# Nanobody mutations against a PqqD family protein

The target is a PqqD family protein from a Xanthomonadales bacterium.

Target sequence: MYQINPKVLKTPVEDGKILLLEPKTGMYYELDETSCHIFQLLSQGETSESIVQKLVENYDVSNHQAEEDYQLFLQQLIEKNIVFEG

Starting nanobody, numbered sequentially along the chain: DVQLVESGGGLVQPGGSLRLSCAASESIAGLLSLAWYRQGPGEQRELVAVIYLSGMLGYADSVKGRFTISRDNAKNMVYLLMSNLRPEDTAVYYCNREGHGPWGQGTQVTVSS

Modelled complex:
């Protein structure tokens, strides 16, 4: 189960995008619309399996492609201290 | 190793704009990250902007809203579009994968009236 680092500040911006501030490093991260959707599902406590299924349902992608895209994004969020395994 | 060569620096007035280019010797399409760093006079090298394979972008607080990183996988290029430049942006700018050395020659940006 993955959780959002509660110290990361998020600011919604226009067009469904999110701007994240990681205060330990002072880095700002910009997420596109699809990444924002994944991030929101993570914040709601959704499992990886459920998130991948919702990507397949909402986008024209195969299950394999959705799994690859999700895992790549998740690993980058973990590396940047935005998400951790609880 | 992928060789990365920076270009596009120069002398510019405060408030001006520049676009830096980073040419790669090999395909960049599969690289997990590509980043711009800078080192001003007497300063340590600092991360300025990064673009990840996932499409996530990262920016240092000092440049957020003024600089834009992008890449063109077909041309094996990474770009840094700098706007509203300030004297404190004066530095040698370097392109590399995040967390990697060695460093290239860099490209000098000087912001002066």
């Amino acid at each position: 189960m993955y959780q959002i680092n509660p110290k990361v500040l998020k600011t919604p911006v226009e067009d469904g995008k999110i701007l994240l501030l990681e205060p330990k490093t002072g880095m700002y991260y910009e997420l596109d619309e699809t990444s924002c959707h994944i991030f929101q599902l993570l914040s709601q406590g959704e499992t990886s399996e459920s998130i991948v299924q919702k990507l397949v349902e909402n986008y024209d992608v195969s299950n394999h492609q959705a799994e690859e895209d999700y895992q790549l994004f998740l690993q980058q969020l973990i590396e940047k201290n935005i998400v951790f395994e609880g | 190793d992928v060789q990365l060569v920076e270009s596009g620096g120069g002398l510019v007035q405060p408030g001006g704009s520049l676009r830096l280019s980073c040419a790669a010797s090999e395909s960049i399409a599969g690289l997990l990250s590509l980043a711009w760093y800078r080192q001003g006079p007497g300063e340590q090298r600092e991360l300025v902007a990064v673009i990840y394979l996932s499409g996530m972008l990262g920016y240092a607080d000092s440049v957020k809203g003024r600089f834009t990183i992008s890449r063109d996988n077909a041309k094996n290029m990474v770009y840094l579009l700098m706007s509203n430049l300030r004297p404190e942006d004066t530095a040698v700018y370097y392109c590399n994968r995040e967390g990697h050395g060695p460093w290239g020659q860099g490209t000098q940006v000087t912001v002066s009236s």

The structures and binding effects described here are credible, but all are computed and none is measured.

## Alanine in place of Leu53, phenylalanine in place of Ser54

Together, these CDR2 mutations are predicted to strengthen binding. The nanobody's Ser54 touches target Leu72 and Phe73 and hydrogen-bonds to Gln76. Phe54 instead nestles among target Thr34, Ser35, Ile38, Leu55, Asp69, Tyr70 and Phe73, with its backbone bonded to Ser35. Ala53 trades target Leu72 for Phe73 and bonds to Gln76 through its backbone.

Elsewhere, the nanobody's Leu32 reaches target Leu72, its Ser33 bonds to Gln76, and its Met56 meets Leu77. Burying an aromatic ring in a largely helical pocket plausibly drives the gain, although this variant cannot separate the two mutations. It becomes the incumbent.

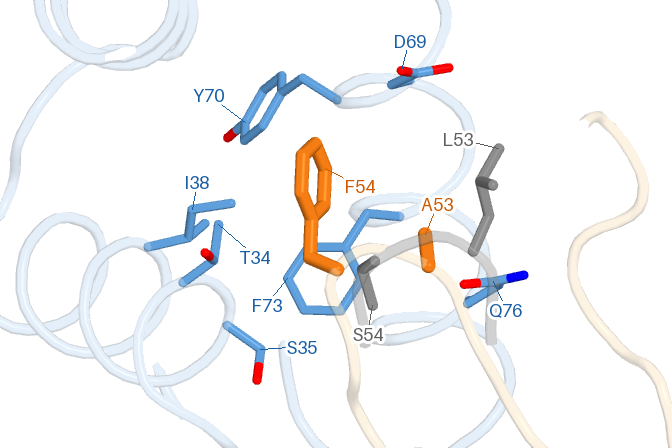
Ala53 and Phe54 (orange) replace leucine and serine (gray, old binder laid onto the new pose) near target Ser35, Ile38, Tyr70, Phe73 and Gln76 (blue). In every panel, a dashed line is a polar contact in that particular model; the description keeps to bonds found in a majority of the models.

## Alanine in place of Gly58

Computed binding goes down with this CDR2 mutation. Gly58 only grazes the target strand at Met27, Tyr28 and Tyr29, whereas alanine rests against Tyr29. However, the nanobody's Ala53 loses target Phe73 and Gln76, and its Tyr52 packs less closely against Lys80. Even a methyl group may be enough to displace the loop, and glycine stays.

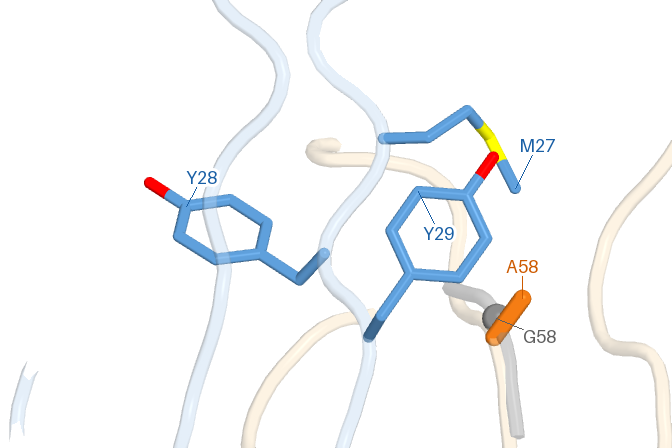
Alanine in place of Gly58, beside target Met27, Tyr28 and Tyr29.

## Proline in place of Phe54

Predicted affinity falls sharply. Of the pocket residues around the nanobody's Phe54, proline retains only target Asp69 and Phe73, and the backbone bonds to Ser35 disappear. The nanobody's Ser33 also releases target Gln76. Proline's short ring probably cannot fill the pocket, and it has no backbone NH to donate. Phe54 is retained.

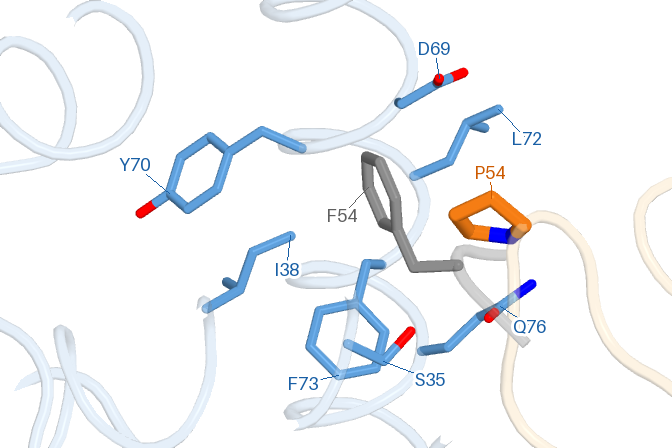
Proline in place of Phe54, with target Ser35, Ile38, Asp69, Tyr70 and Phe73.

## Phenylalanine in place of Ala53, lysine in place of Gly58

This pair brings a large predicted loss and is discarded. In the incumbent, Ala53 lies against target Phe73 and Gly58 skims the target strand. The variant cannot be placed reliably on the target, so its contacts are unknown. Crowding at either position is a reasonable guess.

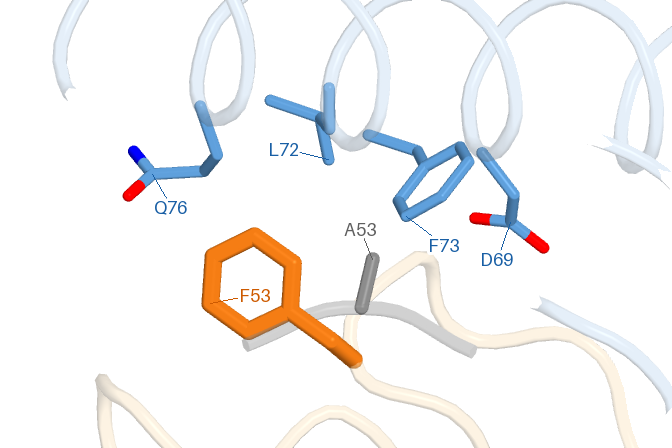
Phenylalanine in place of Ala53, near target Asp69, Leu72, Phe73 and Gln76.

## Leucine in place of Ala53, valine in place of Tyr59

These CDR2 mutations are predicted to weaken binding. The restored Leu53 touches target Asp69 and Phe73 but lacks alanine's backbone bond to Gln76, and the nanobody's Ser33 loses Gln76 too. Val59 preserves the backbone pairing with target Tyr28 and adds packing there. The lost bonds suggest that leucine fits less well, but valine may share the cost. The incumbent stands.

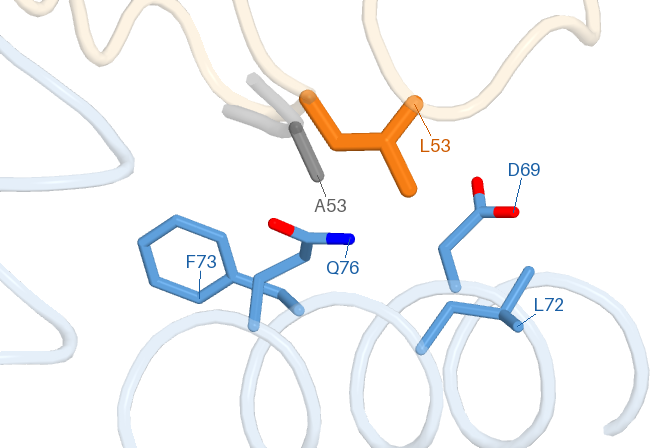
Leucine in place of Ala53, alongside target Asp69, Leu72, Phe73 and Gln76.

## Glycine in place of Tyr52

Computed binding drops steeply. Tyr52, in CDR2, lies against target Tyr29, Gln76 and Lys80 and hydrogen-bonds to the lysine, whereas glycine merely brushes Gln76. The nanobody's Phe54 also loses a backbone bond to target Ser35. Tyrosine appears both to bridge the target's strand and helix and to steady the loop, and it stays.

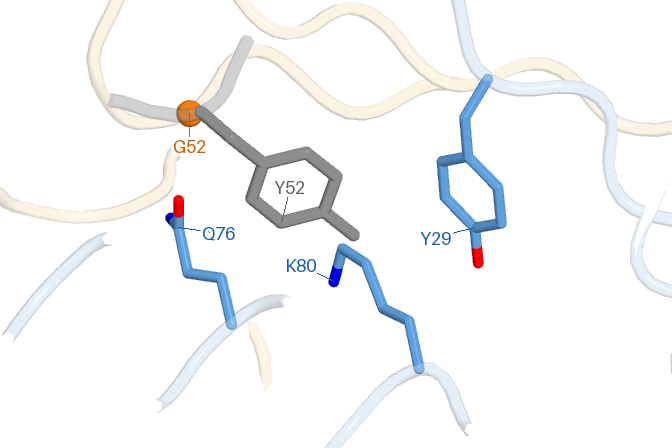
Glycine in place of Tyr52, with target Tyr29, Gln76 and Lys80.

## Arginine in place of Gly55, phenylalanine in place of Met56

The two CDR2 mutations are predicted to diminish binding greatly, and neither is kept. The incumbent's Gly55 sits loosely by target Glu30, Asp32 and Ser35, while its Met56 fits among target Tyr29, Leu31, Phe73 and Leu77. No dependable arrangement emerges for the variant. A rigid ring may fit where methionine does only with strain, or arginine may be too bulky despite the nearby acids.

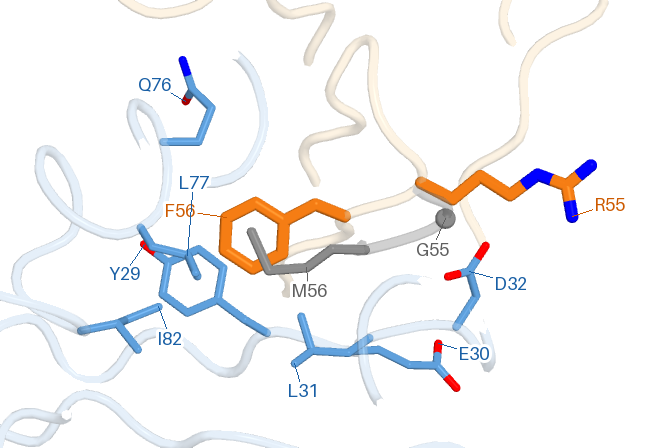
Arginine in place of Gly55 and phenylalanine in place of Met56, near target Tyr29, Glu30, Leu31, Asp32 and Leu77.

## Methionine in place of Leu57, arginine in place of Tyr59

Predicted affinity falls a long way. Both CDR2 positions keep their backbone bonds, to target Glu30 and Tyr28 respectively, and Arg59 adds a salt bridge to Glu30. Meanwhile, the nanobody's Tyr52 loses its packing with target Tyr29 and Lys80, and its Ser33 loses Gln76. The new charge pair seemingly cannot repay that disruption, whichever mutation causes it. The incumbent is unchanged.

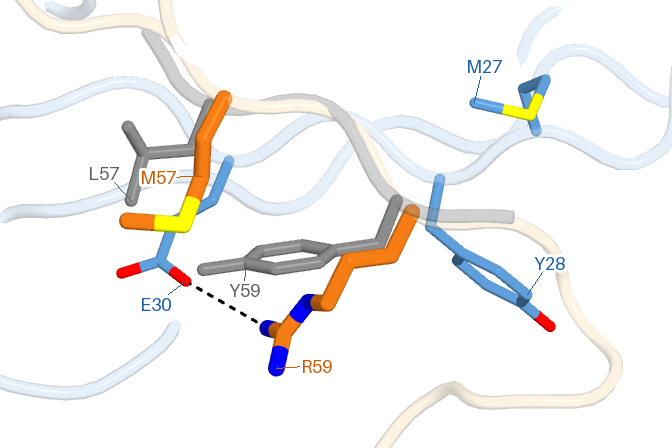
Methionine in place of Leu57 and arginine in place of Tyr59, opposite target Met27, Tyr28 and Glu30.

## Alanine in place of Ser33

This small CDR1 mutation gives a large predicted loss. Serine hydrogen-bonds to target Gln76, while alanine makes no lasting contact. The nanobody's Ala53 also loses target Phe73 and Gln76, and its Phe54 loses Thr34. The serine bond may therefore help hold CDR2 against the helix. Ser33 remains.

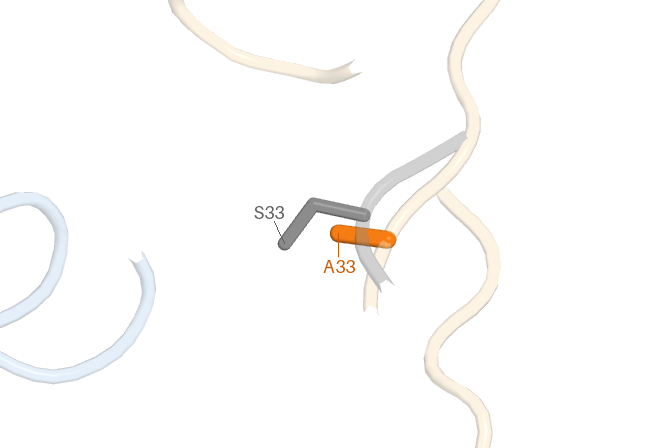
Alanine in place of Ser33, with the old binder laid onto the new pose and no target residue near enough to draw.

## Tyrosine in place of Leu32

Computed binding goes up with this CDR1 mutation. Leucine and tyrosine both lean on target Leu72, and no other contact changes, so the contacts alone do not explain the gain. A broad ring may cover that hydrophobic side chain more fully. The variant becomes the incumbent, carrying Tyr32 with Ala53 and Phe54.

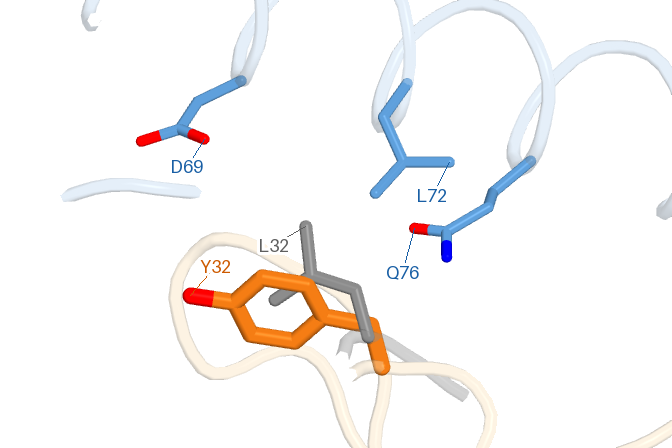
Tyrosine in place of Leu32, beside target Asp69, Leu72 and Gln76.

## Proline in place of Leu57

The mutation is predicted to weaken binding severely and is dropped. The nanobody's Leu57 pairs backbone to backbone with target Glu30, but the proline variant has no trustworthy bound structure. Proline lacks an amide hydrogen and restricts the chain's shape, either of which could spoil this pairing.

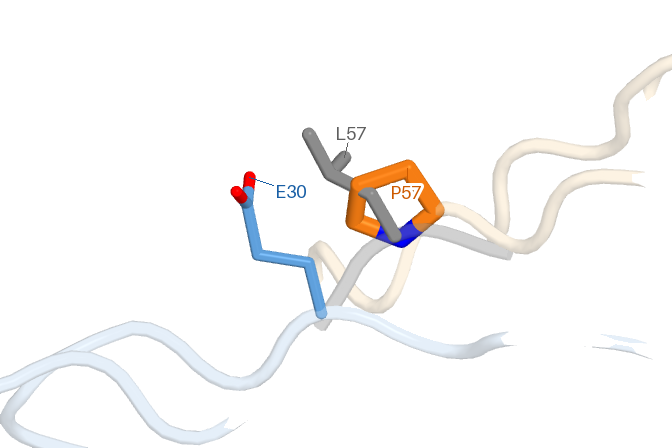
Proline in place of Leu57, next to target Glu30.

## Asparagine in place of Phe54

Predicted affinity plunges. Asparagine gives up the pocket around target Ile38, Tyr70 and Phe73 and hydrogen-bonds to Gln76, as the original serine does. The nanobody's Ser33 loses its own bond to that glutamine, and its Tyr52 loses target Tyr29. A small polar group seems a poor substitute for a buried ring, so Phe54 stays.

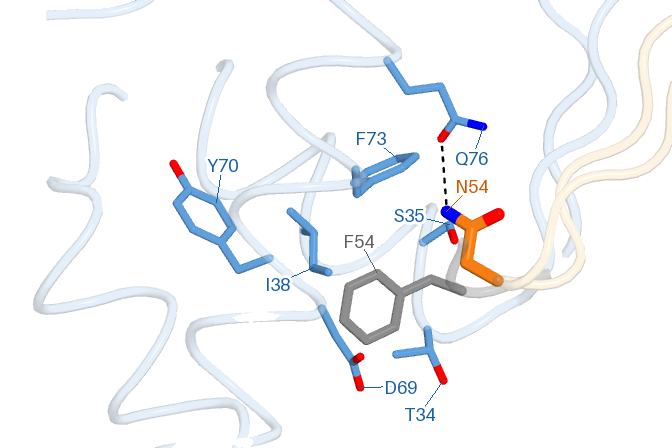
Asparagine in place of Phe54, with target Ser35, Ile38, Tyr70, Phe73 and Gln76.

## Asparagine in place of Ser33

Computed binding is essentially unchanged. The asparagine amide hydrogen-bonds to target Gln76, as the serine hydroxyl does. Set beside the alanine variant, this suggests that the bond matters more than which of these groups supplies it. The incumbent keeps serine.

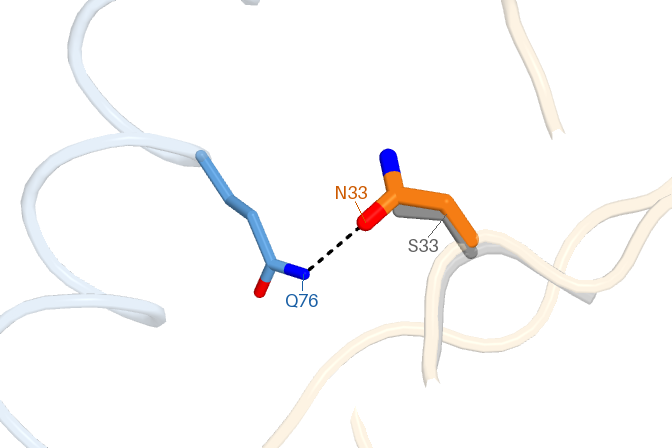
Asparagine in place of Ser33, near target Gln76.

## Aspartate in place of Gly55

This CDR2 mutation is predicted to boost binding. Like glycine, aspartate makes only glancing contact with target Glu30 and Ser35, and it no longer brushes target Asp32. Charge attraction is an unlikely explanation in such acidic surroundings. The nanobody's Ala53 gains target Leu72 and its Met56 gains Ile82, so aspartate may favor a loop shape that seats its neighbors better. The variant becomes the incumbent.

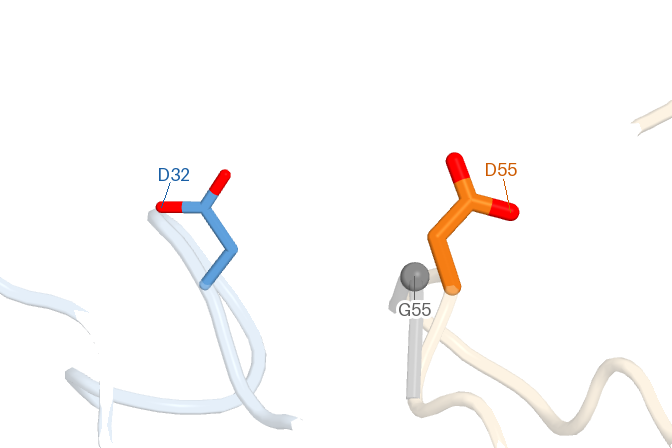
Aspartate in place of Gly55, near target Asp32.

## Phenylalanine in place of Tyr32

Predicted affinity holds about level. Either CDR1 ring rests on target Leu72, which suggests that the hydroxyl contributes little and that the advantage over leucine comes from the ring. Tyr32 is retained.

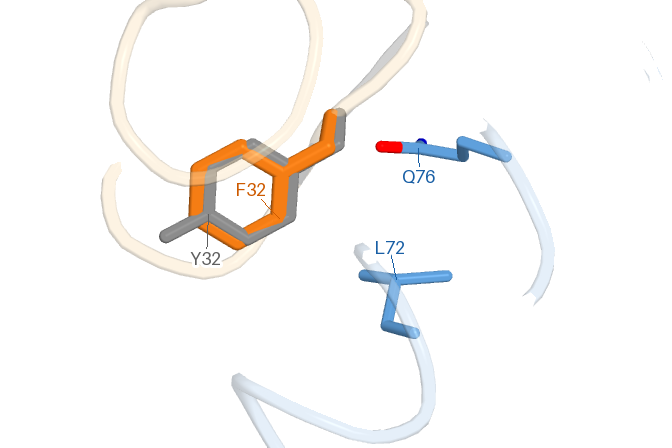
Phenylalanine in place of Tyr32, beside target Leu72 and Gln76.

## Glutamine in place of Met56, tyrosine in place of Gly58

Computed binding goes down heavily, and the incumbent stands. Its Met56 is enclosed by target Tyr29, Leu31, Phe73, Leu77 and Ile82, and its Gly58 faces the target strand. The variant's placement is too uncertain to assign contacts. Burying a polar amide could be costly, as could forcing a ring into glycine's space, but the two effects cannot be separated.

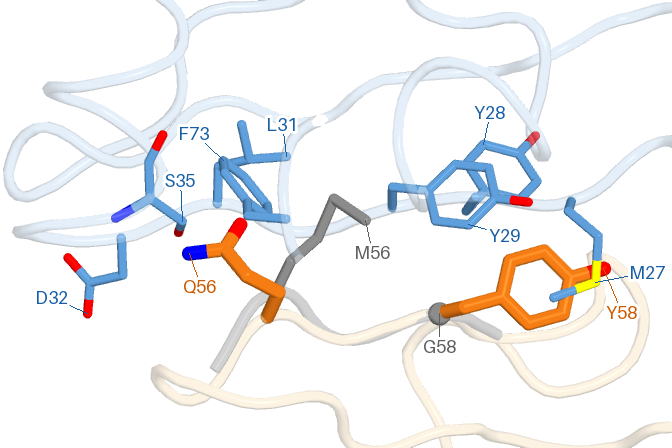
Glutamine in place of Met56 and tyrosine in place of Gly58, laid onto the earlier design's pose near target Met27, Tyr28, Tyr29, Leu31 and Phe73.

## Aspartate in place of Tyr52, glutamate in place of Asp55

The pair is predicted to diminish binding substantially and is not adopted. The incumbent's Tyr52 spans target Tyr29, Gln76 and Lys80, while its Asp55 makes little contact. The model finds no convincing complex for the variant. Losing the ring would fit the glycine result at position 52, although the longer acid at 55 may also contribute.

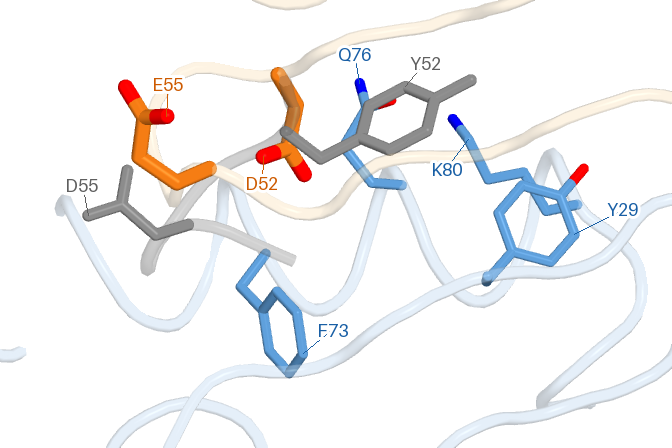
Aspartate in place of Tyr52 and glutamate in place of Asp55, with target Tyr29, Phe73, Gln76 and Lys80.

## The final design and what the target favors

The best design overall has tyrosine in place of Leu32, alanine in place of Leu53, phenylalanine in place of Ser54 and aspartate in place of Gly55. It is predicted to bind far more strongly than the starting nanobody, and its interface is modelled with confidence.

Final sequence: DVQLVESGGGLVQPGGSLRLSCAASESIAGLYSLAWYRQGPGEQRELVAVIYAFDMLGYADSVKGRFTISRDNAKNMVYLLMSNLRPEDTAVYYCNREGHGPWGQGTQVTVSS

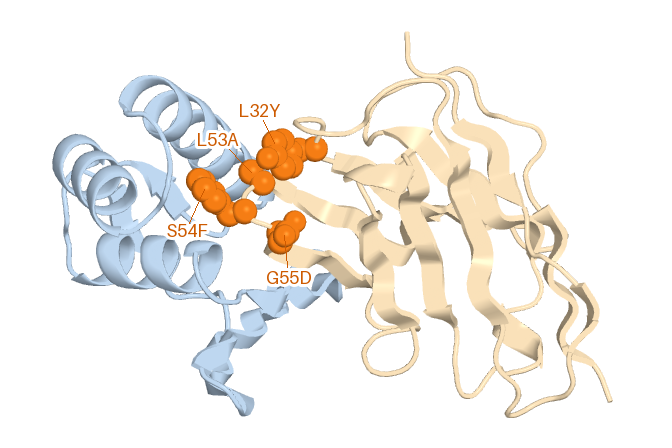
The final complex, with the target in pale blue, the nanobody in pale orange and the side chains that differ from the start as orange spheres.

The predictions favor an interface carried mainly by CDR2. Phe54 fills the target pocket around Ile38, Tyr70 and Phe73, and Tyr52 links target Tyr29 to Gln76 and Lys80. The favored loop also has a small Ala53, an aspartate at 55 and a flexible, hydrophobic Met56, although the preferences at 53 and 56 rest on paired mutations. Nanobody positions 57 and 59 pair through their backbones with target Glu30 and Tyr28, with glycine preferred between them.

In CDR1, the predictions favor an aromatic ring at 32 over target Leu72, and serine or asparagine at 33 to bond with Gln76. Further contacts, untested by mutation, join nanobody Leu47, Asp61 and Lys64 to the target's strands and nanobody Glu98 to target Lys80.

The predictions argue against removing the rings at 52 or 54, putting proline at 54 or 57, enlarging Gly58, or giving up the hydrogen bond from 33. A new contact, even a salt bridge, appears to be worth little if these anchors loosen as it forms.